The binder covers a mostly hydrophobic surface of its target, a DUF4345 domain-containing protein from leotiomyceta. A helix near the target's C-terminus forms much of this surface, together with the tail that follows it and a short stretch near the N-terminus.

Target sequence: MSEYGSSQFLSRGLKIFAIFSMFTGTVDLITGHKLVIPESERALLPTPTLAFVDNQLRFLGAIWSGYGMILWWASNNLQARKVPLSLLGTAMVIAGIGRLTSGLTLGWTPSWLKIATAAELIVPPLIYLFGF

The starting design is an 85-residue minibinder with three helices: SDEEEMQAAAEPIASAIAEIFKEIAPGDNHKGAIPFPDGFLGMQRERLEEAQEALAEEPSEDYEEMERLAKFKIAILEKLKAKLQ

Structure prediction before any mutation:
Amino acid sequence: MSEYGSSQFLSRGLKIFAIFSMFTGTVDLITGHKLVIPESERALLPTPTLAFVDNQLRFLGAIWSGYGMILWWASNNLQARKVPLSLLGTAMVIAGIGRLTSGLTLGWTPSWLKIATAAELIVPPLIYLFGF
Amino acid sequence: SDEEEMQAAAEPIASAIAEIFKEIAPGDNHKGAIPFPDGFLGMQRERLEEAQEALAEEPSEDYEEMERLAKFKIAILEKLKAKLQ
Repeated sequence: MSEYGSSQFLSRGLKIFAIFSMFTGTVDLITGHKLVIPESERALLPTPTLAFVDNQLRFLGAIWSGYGMILWWASNNLQARKVPLSLLGTAMVIAGIGRLTSGLTLGWTPSWLKIATAAELIVPPLIYLFGF
Repeated sequence: SDEEEMQAAAEPIASAIAEIFKEIAPGDNHKGAIPFPDGFLGMQRERLEEAQEALAEEPSEDYEEMERLAKFKIAILEKLKAKLQ
């Protein structure tokens, strides 16, 4: 049993993840490819490829930030906002399927991609089963 | 009995979830997931207490279902926690 009392466990966990989502999404929006692609590897990429990746990372960052904002809102009243939360969870599982497809065809470099895939596929179903 | 049936149903579910955690975090790394079942155990025990208090006041089909589901989820989570140790 936690020291905080257990009724807040899921709400607090989701709020922490929402902050992570808003923060990391904003970083991707602001920096584009620059934190994701090391400078040595950028020199090896054609400019059109780098531009495409940069554009998509900023778009993803904006969407990811918005995901975090909605998750924060849903986490403040889990029972009343169960349907929005389930939609966010479904979107996360679909994202995990996309990552799985990429990893099975192109590999898992860097290795955190495999961990992210596993979390996106597994954590939302566990929240559905045990969080309510 | 209803209790024995519940425990029997909880066992394969807990085993399946435990296998997933052990595949993701091989060796002793899966032990880092133990706070996960602990947090949900607390939530479900509070739900169980809420249902039992309400049923002590008057019958309610909704609270009887709430009690039954909370007991089942607790059984799964306790077995999961044991399997992750």

Binder helix 1 lays Ile17, Ile20, Phe21 and Ile24 along the target's Ala118, Ile122, Leu126 and Phe130. Helix 2 spans both ends of the target chain, and helix 3 meets the target's Phe130. All structures and binding effects described here come from computational predictions of the complex, not from measurement. Every mutation is in the binder, and each mutant is made from, and compared with, the best design so far.

## Mutant 1

The E3D, N29R form of the binder is predicted to grip the target about as tightly as the starting design. Neither position 3 in helix 1 nor position 29 in helix 2 holds a lasting target contact before or after, which probably explains the indifference. The starting design stays.

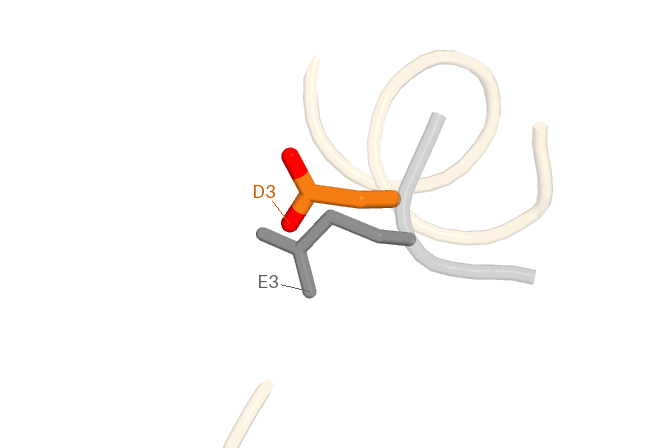
E3D, with no target residue near enough to draw; close-ups show the old side chain in gray, the new in orange and target residues in blue. Here and below, any dashes link polar atoms that lie close in one sampled model; some don't hold up in repeat predictions, and the text doesn't count them.

## Mutant 2

In models of the complex, the F40Y, K73R variant binds far less favorably, and no reliable binding arrangement emerges. Phe40 in helix 2 nestles among the target's Phe9, Leu10, Ile127, Phe130 and Gly131, while Lys73 in helix 3 lies against target Phe130. A hydroxyl may be unwelcome in that greasy pocket, though the bulkier arginine could also contribute. Both mutations are dropped.

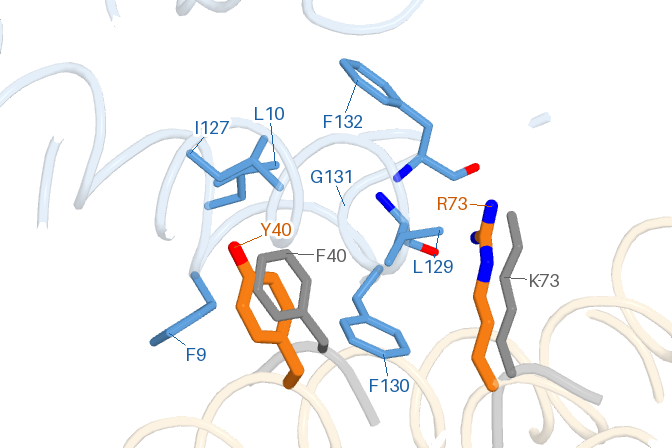
F40Y and K73R beside target Phe9, Leu10, Ile127 and Phe130.

## Mutant 3

The binder is changed by G39A, F40M and L77K, and predicted binding is severely impaired. Gly39 in helix 2 only grazes target Ser6 and Phe9. The other mutations remove the Phe40 ring and put a charge where helix 3's Leu77 meets target Phe130. Either could undermine the hydrophobic fit, but the complex is too uncertain to show how. None is kept.

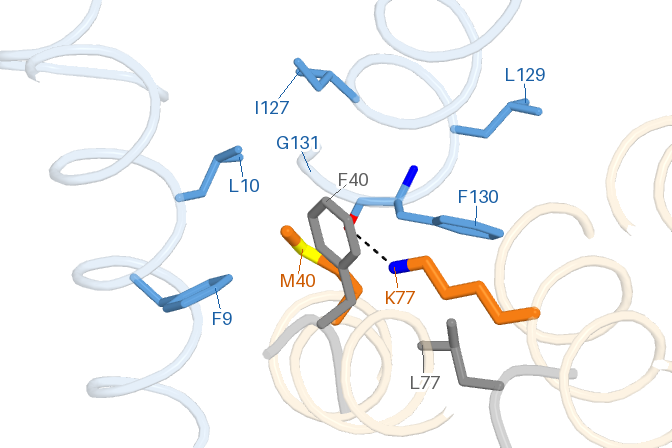
F40M and L77K with target Phe9, Leu10, Ile127 and Phe130.

## Mutant 4

M43E with R45G yields a binder expected to grip the target more firmly. In helix 2, Met43 touches target Leu10 and Gly131. Glu43 instead lies against Ser7 and Phe9 and hydrogen-bonds to the Leu10 backbone, a plausible benefit, since a carboxylate suits exposed backbone NH groups. Position 45 has no stable contact either way, though its share cannot be separated.

Binder Phe40 trades target Leu10 for Leu126, Phe36 leaves Leu126, and Gln44 loses its bond to the Phe132 backbone. Both mutations carry forward.

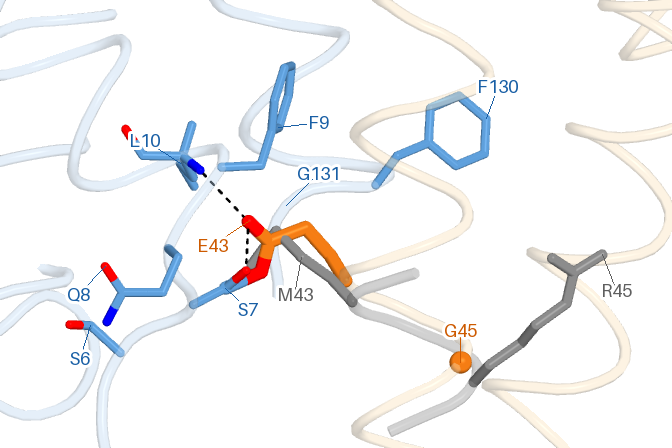
M43E and R45G near target Ser7, Phe9, Leu10 and Gly131.

## Mutant 5

The I76F, L77F form is predicted to hold the target much less tightly than mutant 4. Both original helix 3 residues rest against target Phe130. Two rigid rings may crowd that spot, although the model cannot place this binder dependably. The aliphatic pair stays.

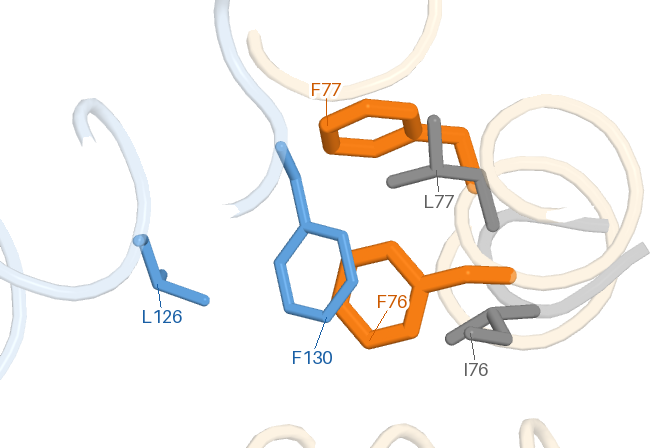
I76F and L77F with target Leu126 and Phe130.

## Mutant 6

When modelled with the target, the I20A, L77A variant binds far less favorably and finds no convincing position. Ile20 in helix 1 covers target Ile122, and Leu77 covers target Phe130. Alanine is probably too short to preserve these contacts, and may also loosen the binder's own core. Neither is adopted.

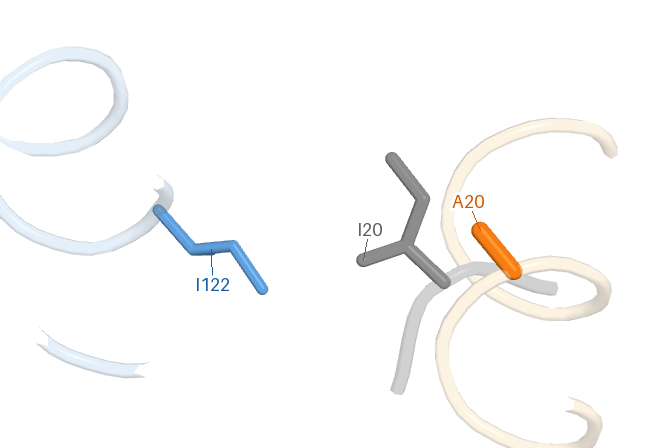
I20A beside target Ile122, with the variant laid onto the earlier design's pose.

## Mutant 7

With F21M and A33F, predicted binding is enhanced. Phe21 in helix 1 presses on target Leu126, whereas Met21 merely brushes it, and position 33 in helix 2 has no consistent contact as either residue. The mutated sites therefore do not explain the gain.

A subtle reseating may: binder Phe36 gains target Val123, Glu43 adds side-chain contact with Leu10, and Gln44 recovers its bond to the Phe132 backbone, while Ile20 loses Ile122. This becomes the best design so far.

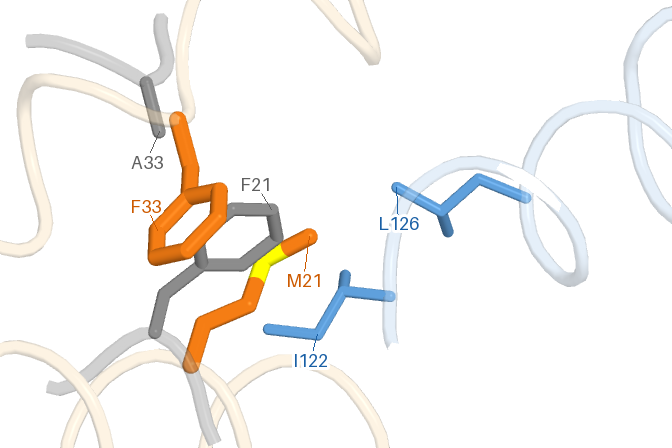
F21M and A33F with target Ile122 and Leu126.

## Mutant 8

G42S with E43M gives a binder predicted to grip far less firmly than mutant 7. In helix 2, Gly42 skims the target's N-terminal segment, whereas Ser42 rests on Ser6. Met43 touches target Leu10 and Gly131 but gives up Glu43's hydrogen bonds to the Phe9 and Leu10 backbone.

Binder Ile24 gains target Ala118, but Phe36 loses Phe9, Leu41 loses Tyr4, and Glu49 loses its bond to the Ser2 backbone. A weakened hold on the N-terminus may be the cost, and the pair is discarded.

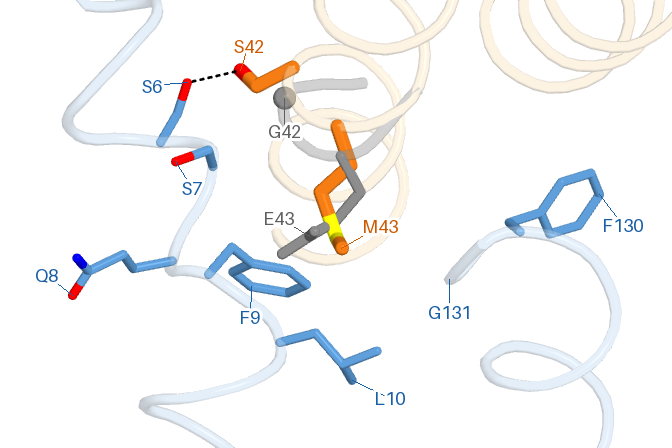
E43M and G42S near target Ser6, Ser7, Phe9, Leu10 and Gly131.

## Mutant 9

The F36I, F40L form is expected to grip much less tightly, with no trustworthy model of the complex. In helix 2, Phe36 contacts target Phe9 and Val123, while Phe40 bridges Phe9 and the Leu126 to Gly131 region. Both replacements remain hydrophobic, which suggests that size or ring shape matters too. Both rings stay.

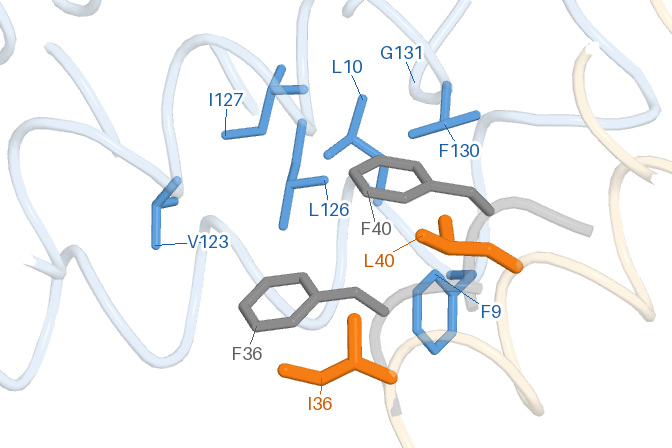
F40L and F36I with target Phe9, Val123, Leu126, Ile127 and Phe130.

## Mutant 10

In the modelled complex, the G39F, F40H variant binds far less favorably, and its placement is uncertain. A large ring replaces a glycine lying close to target Ser6 and Phe9, while a smaller, polar ring replaces Phe40. Crowding and poorer hydrophobic burial are both plausible. Neither mutation is retained.

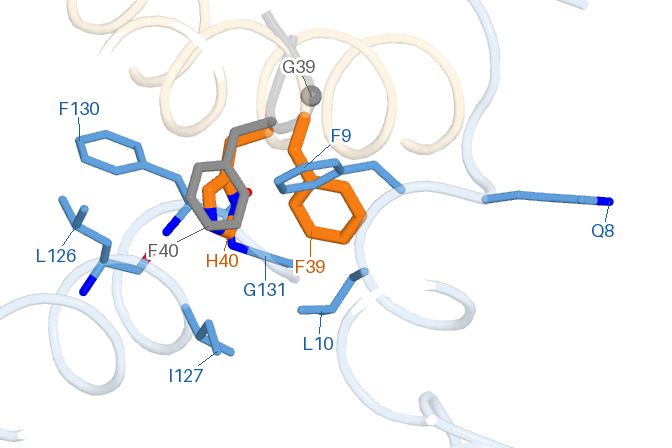
F40H and G39F, laid onto the earlier design's pose, near target Phe9, Leu10, Ile127 and Phe130.

## Mutant 11

The binder receives G42E, E43M and M66E, and computed binding falls sharply. Glu42 scarcely reaches target Ser6, and position 66 in helix 3 stays off the interface. Met43 again exchanges backbone hydrogen bonds for contact with target Leu10 and Gly131.

Binder Ile24 gains target Ala118 and Arg47 bonds to the Phe132 backbone, but links to target Ser2, Tyr4 and Leu129 vanish. The resemblance to mutant 8 suggests a shared cause without separating position 42 from 43. Mutant 7 stands.

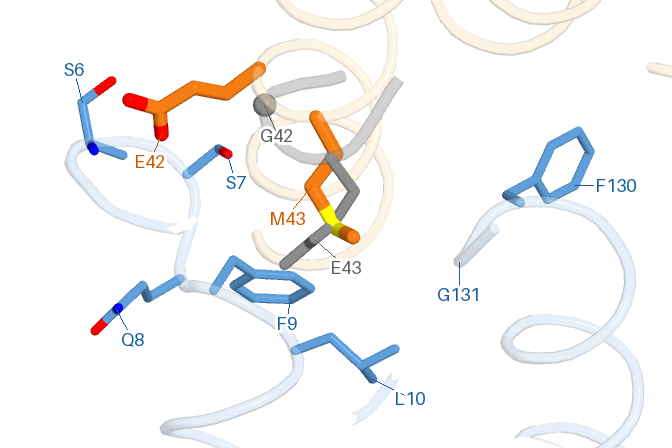
E43M and G42E with target Ser6, Ser7, Phe9, Leu10 and Gly131.

## Mutant 12

E43K, E49D and L77Q yield a binder predicted to grip far less firmly, with no credible docked arrangement. Lysine cannot accept Glu43's hydrogen bonds, a shorter Asp49 in helix 2 may miss the target's Ser2 backbone, and glutamine brings polarity to target Phe130. Any of these could matter, and all are dropped.

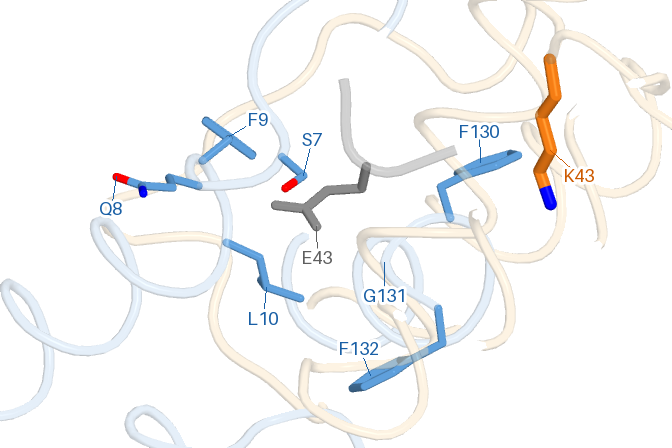
E43K, laid onto the earlier design's pose, near target Ser7, Phe9 and Leu10.

## Mutant 13

The F33L, L77I form is predicted to hold the target much less tightly. Position 33 has no persistent target contact as either residue, and Ile77 still touches target Phe130, so the contacts leave the loss unexplained. Altered packing within the binder is one possibility. Phe33 and Leu77 remain.

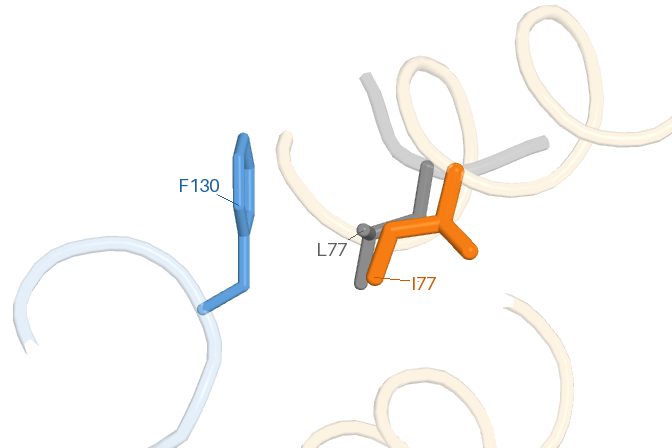
L77I beside target Phe130.

## Mutant 14

Modelled against the target, the E43P, I76L variant binds far less favorably and lacks a well-defined position. Proline cannot reproduce Glu43's bonds to the target's Phe9 and Leu10 backbone and may kink helix 2. Leu76 is a milder change beside target Phe130, but its effect is not isolated. Neither is kept.

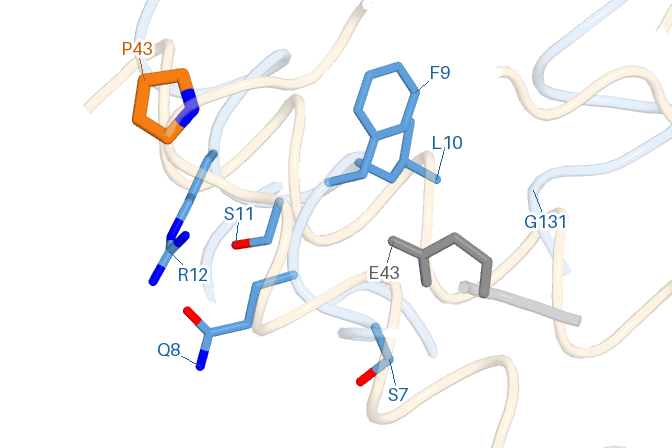
E43P, laid onto the earlier design's pose, with target Ser7, Phe9 and Leu10.

## Mutant 15

F40Q, G45F and E78G are introduced together, and predicted binding is badly impaired. Glutamine puts a polar amide in Phe40's hydrophobic pocket, a likely liability. Gly45 lightly touches target Ser2 and Tyr4, and Glu78 in helix 3 grazes Tyr4. The model is too unsure to show what their replacements do, and all three are set aside.

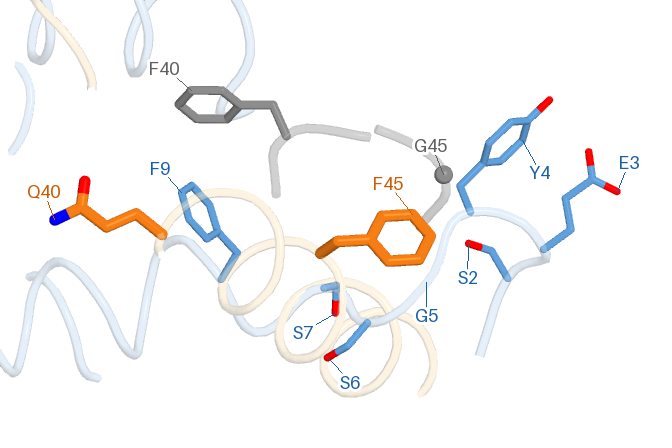
F40Q and G45F, laid onto the earlier design's pose, near target Ser2, Tyr4, Ser6 and Phe9.

## Mutant 16

F40L, R47A and E78A produce a binder expected to grip far less firmly, again without a dependable complex. Leucine probably underfills the Phe40 pocket, and alanine removes the long side chain that Arg47 in helix 2 lays against target Phe132. Glu78 has only a marginal contact to lose. Mutant 7 remains the best design so far.

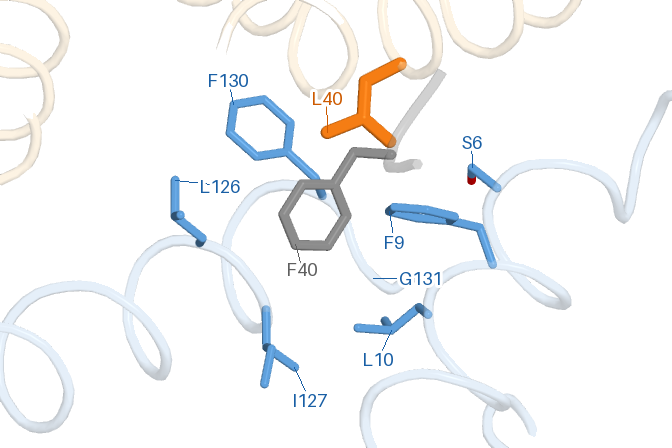
F40L with target Phe9, Leu126, Ile127 and Phe130.

## Mutant 17

The N29L, G32L, E43M form is predicted to grip the target more tightly. Two helix 2 positions that lacked stable contacts now join the interface: Leu29 meets target Lys114, presumably along its hydrocarbon stem, and Leu32 meets Ile115. Met43 gives up the backbone hydrogen bonds but touches target Ser7, Phe9, Leu10 and Gly131.

Binder Met21 gains target Ile122, and Ile24 gains Ala118 and Leu121, while links to target Ser2, Tyr4 and Leu129 disappear. Those same links are lost in mutant 11, so the broader hydrophobic coverage may be what compensates here. All three mutations carry forward.

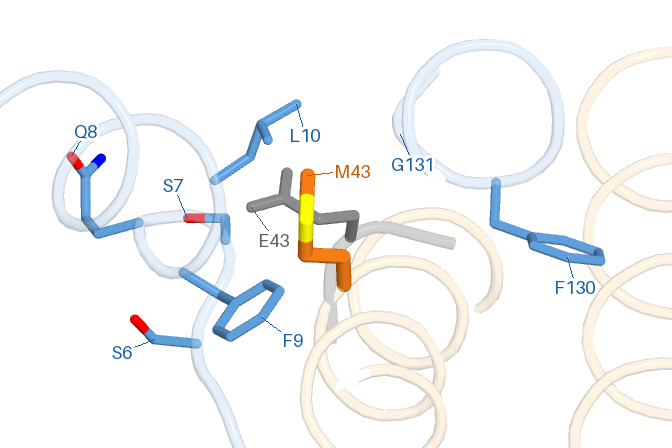
E43M near target Ser7, Phe9, Leu10 and Gly131.

## Mutant 18

In models of the complex, the E19D, P37V, G42S variant binds about as favorably as mutant 17. Position 19 in helix 1 and positions 37 and 42 in helix 2 make no lasting target contact before or after, although binder Phe36 loses target Leu126. Serine at 42 thus appears tolerable in this setting, despite mutant 8. The mutations are not adopted.

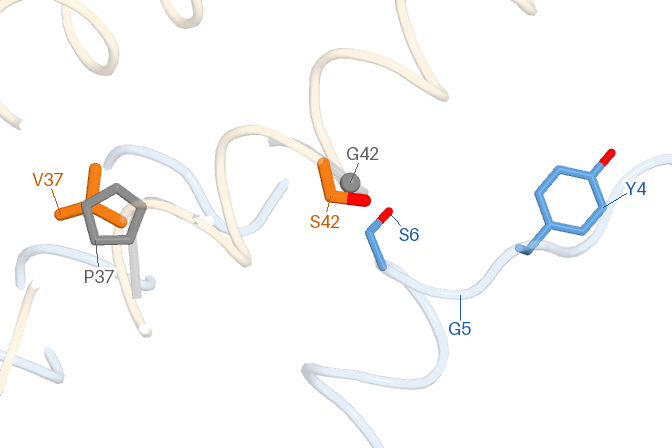
G42S and P37V with target Tyr4, Gly5 and Ser6.

## The best design

Mutant 17 is the best overall, with a confidently modelled interface and far better predicted binding than the start. It carries F21M, N29L, G32L, A33F and R45G, with position 43 back at methionine.

Final sequence: SDEEEMQAAAEPIASAIAEIMKEIAPGDLHKLFIPFPDGFLGMQGERLEEAQEALAEEPSEDYEEMERLAKFKIAILEKLKAKLQ

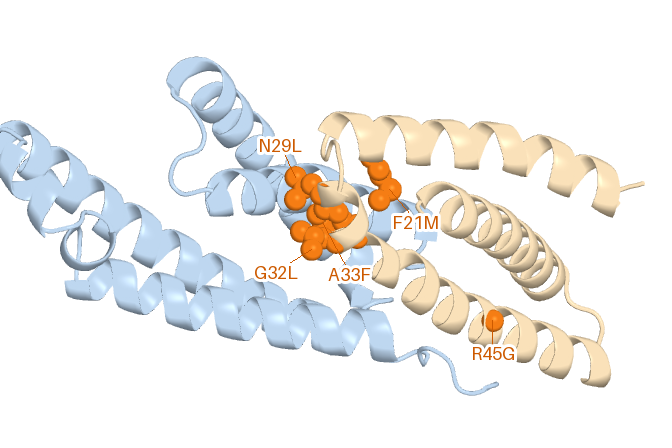
The whole final complex, with the target in pale blue, the binder in pale orange and side chains that differ from the start as orange spheres.

## What this target wants

The predictions favor broad hydrophobic coverage of the target's C-terminal helix. Binder Leu29 and Leu32 reach target Lys114 and Ile115, while Met21 and Ile24 cover Ile122 and its surroundings. Binder Phe33, without stable contacts when introduced, ends up against target Ala118, Ala119, Ile122 and Val123. Phenylalanines at binder positions 36 and 40 bridge this helix to target Phe9, and binder Ile17, Lys73, Ile76 and Leu77 surround target Phe130.

At the edges, the models favor polar partners. Binder Gln44 and Lys73 hydrogen-bond to the target's C-terminal backbone, Glu46 bonds to Ser7, and Arg47 lies against Phe132. Binder position 43 can take glutamate or methionine, depending on the rest of the interface.

The predictions argue against replacing binder Phe40 or Leu77, whether with polar, smaller, larger or merely similar residues, and against disturbing Ile76. Every mutant altered at these positions fares far worse in the models, although each also carries other mutations, so no single substitution can be assigned the blame.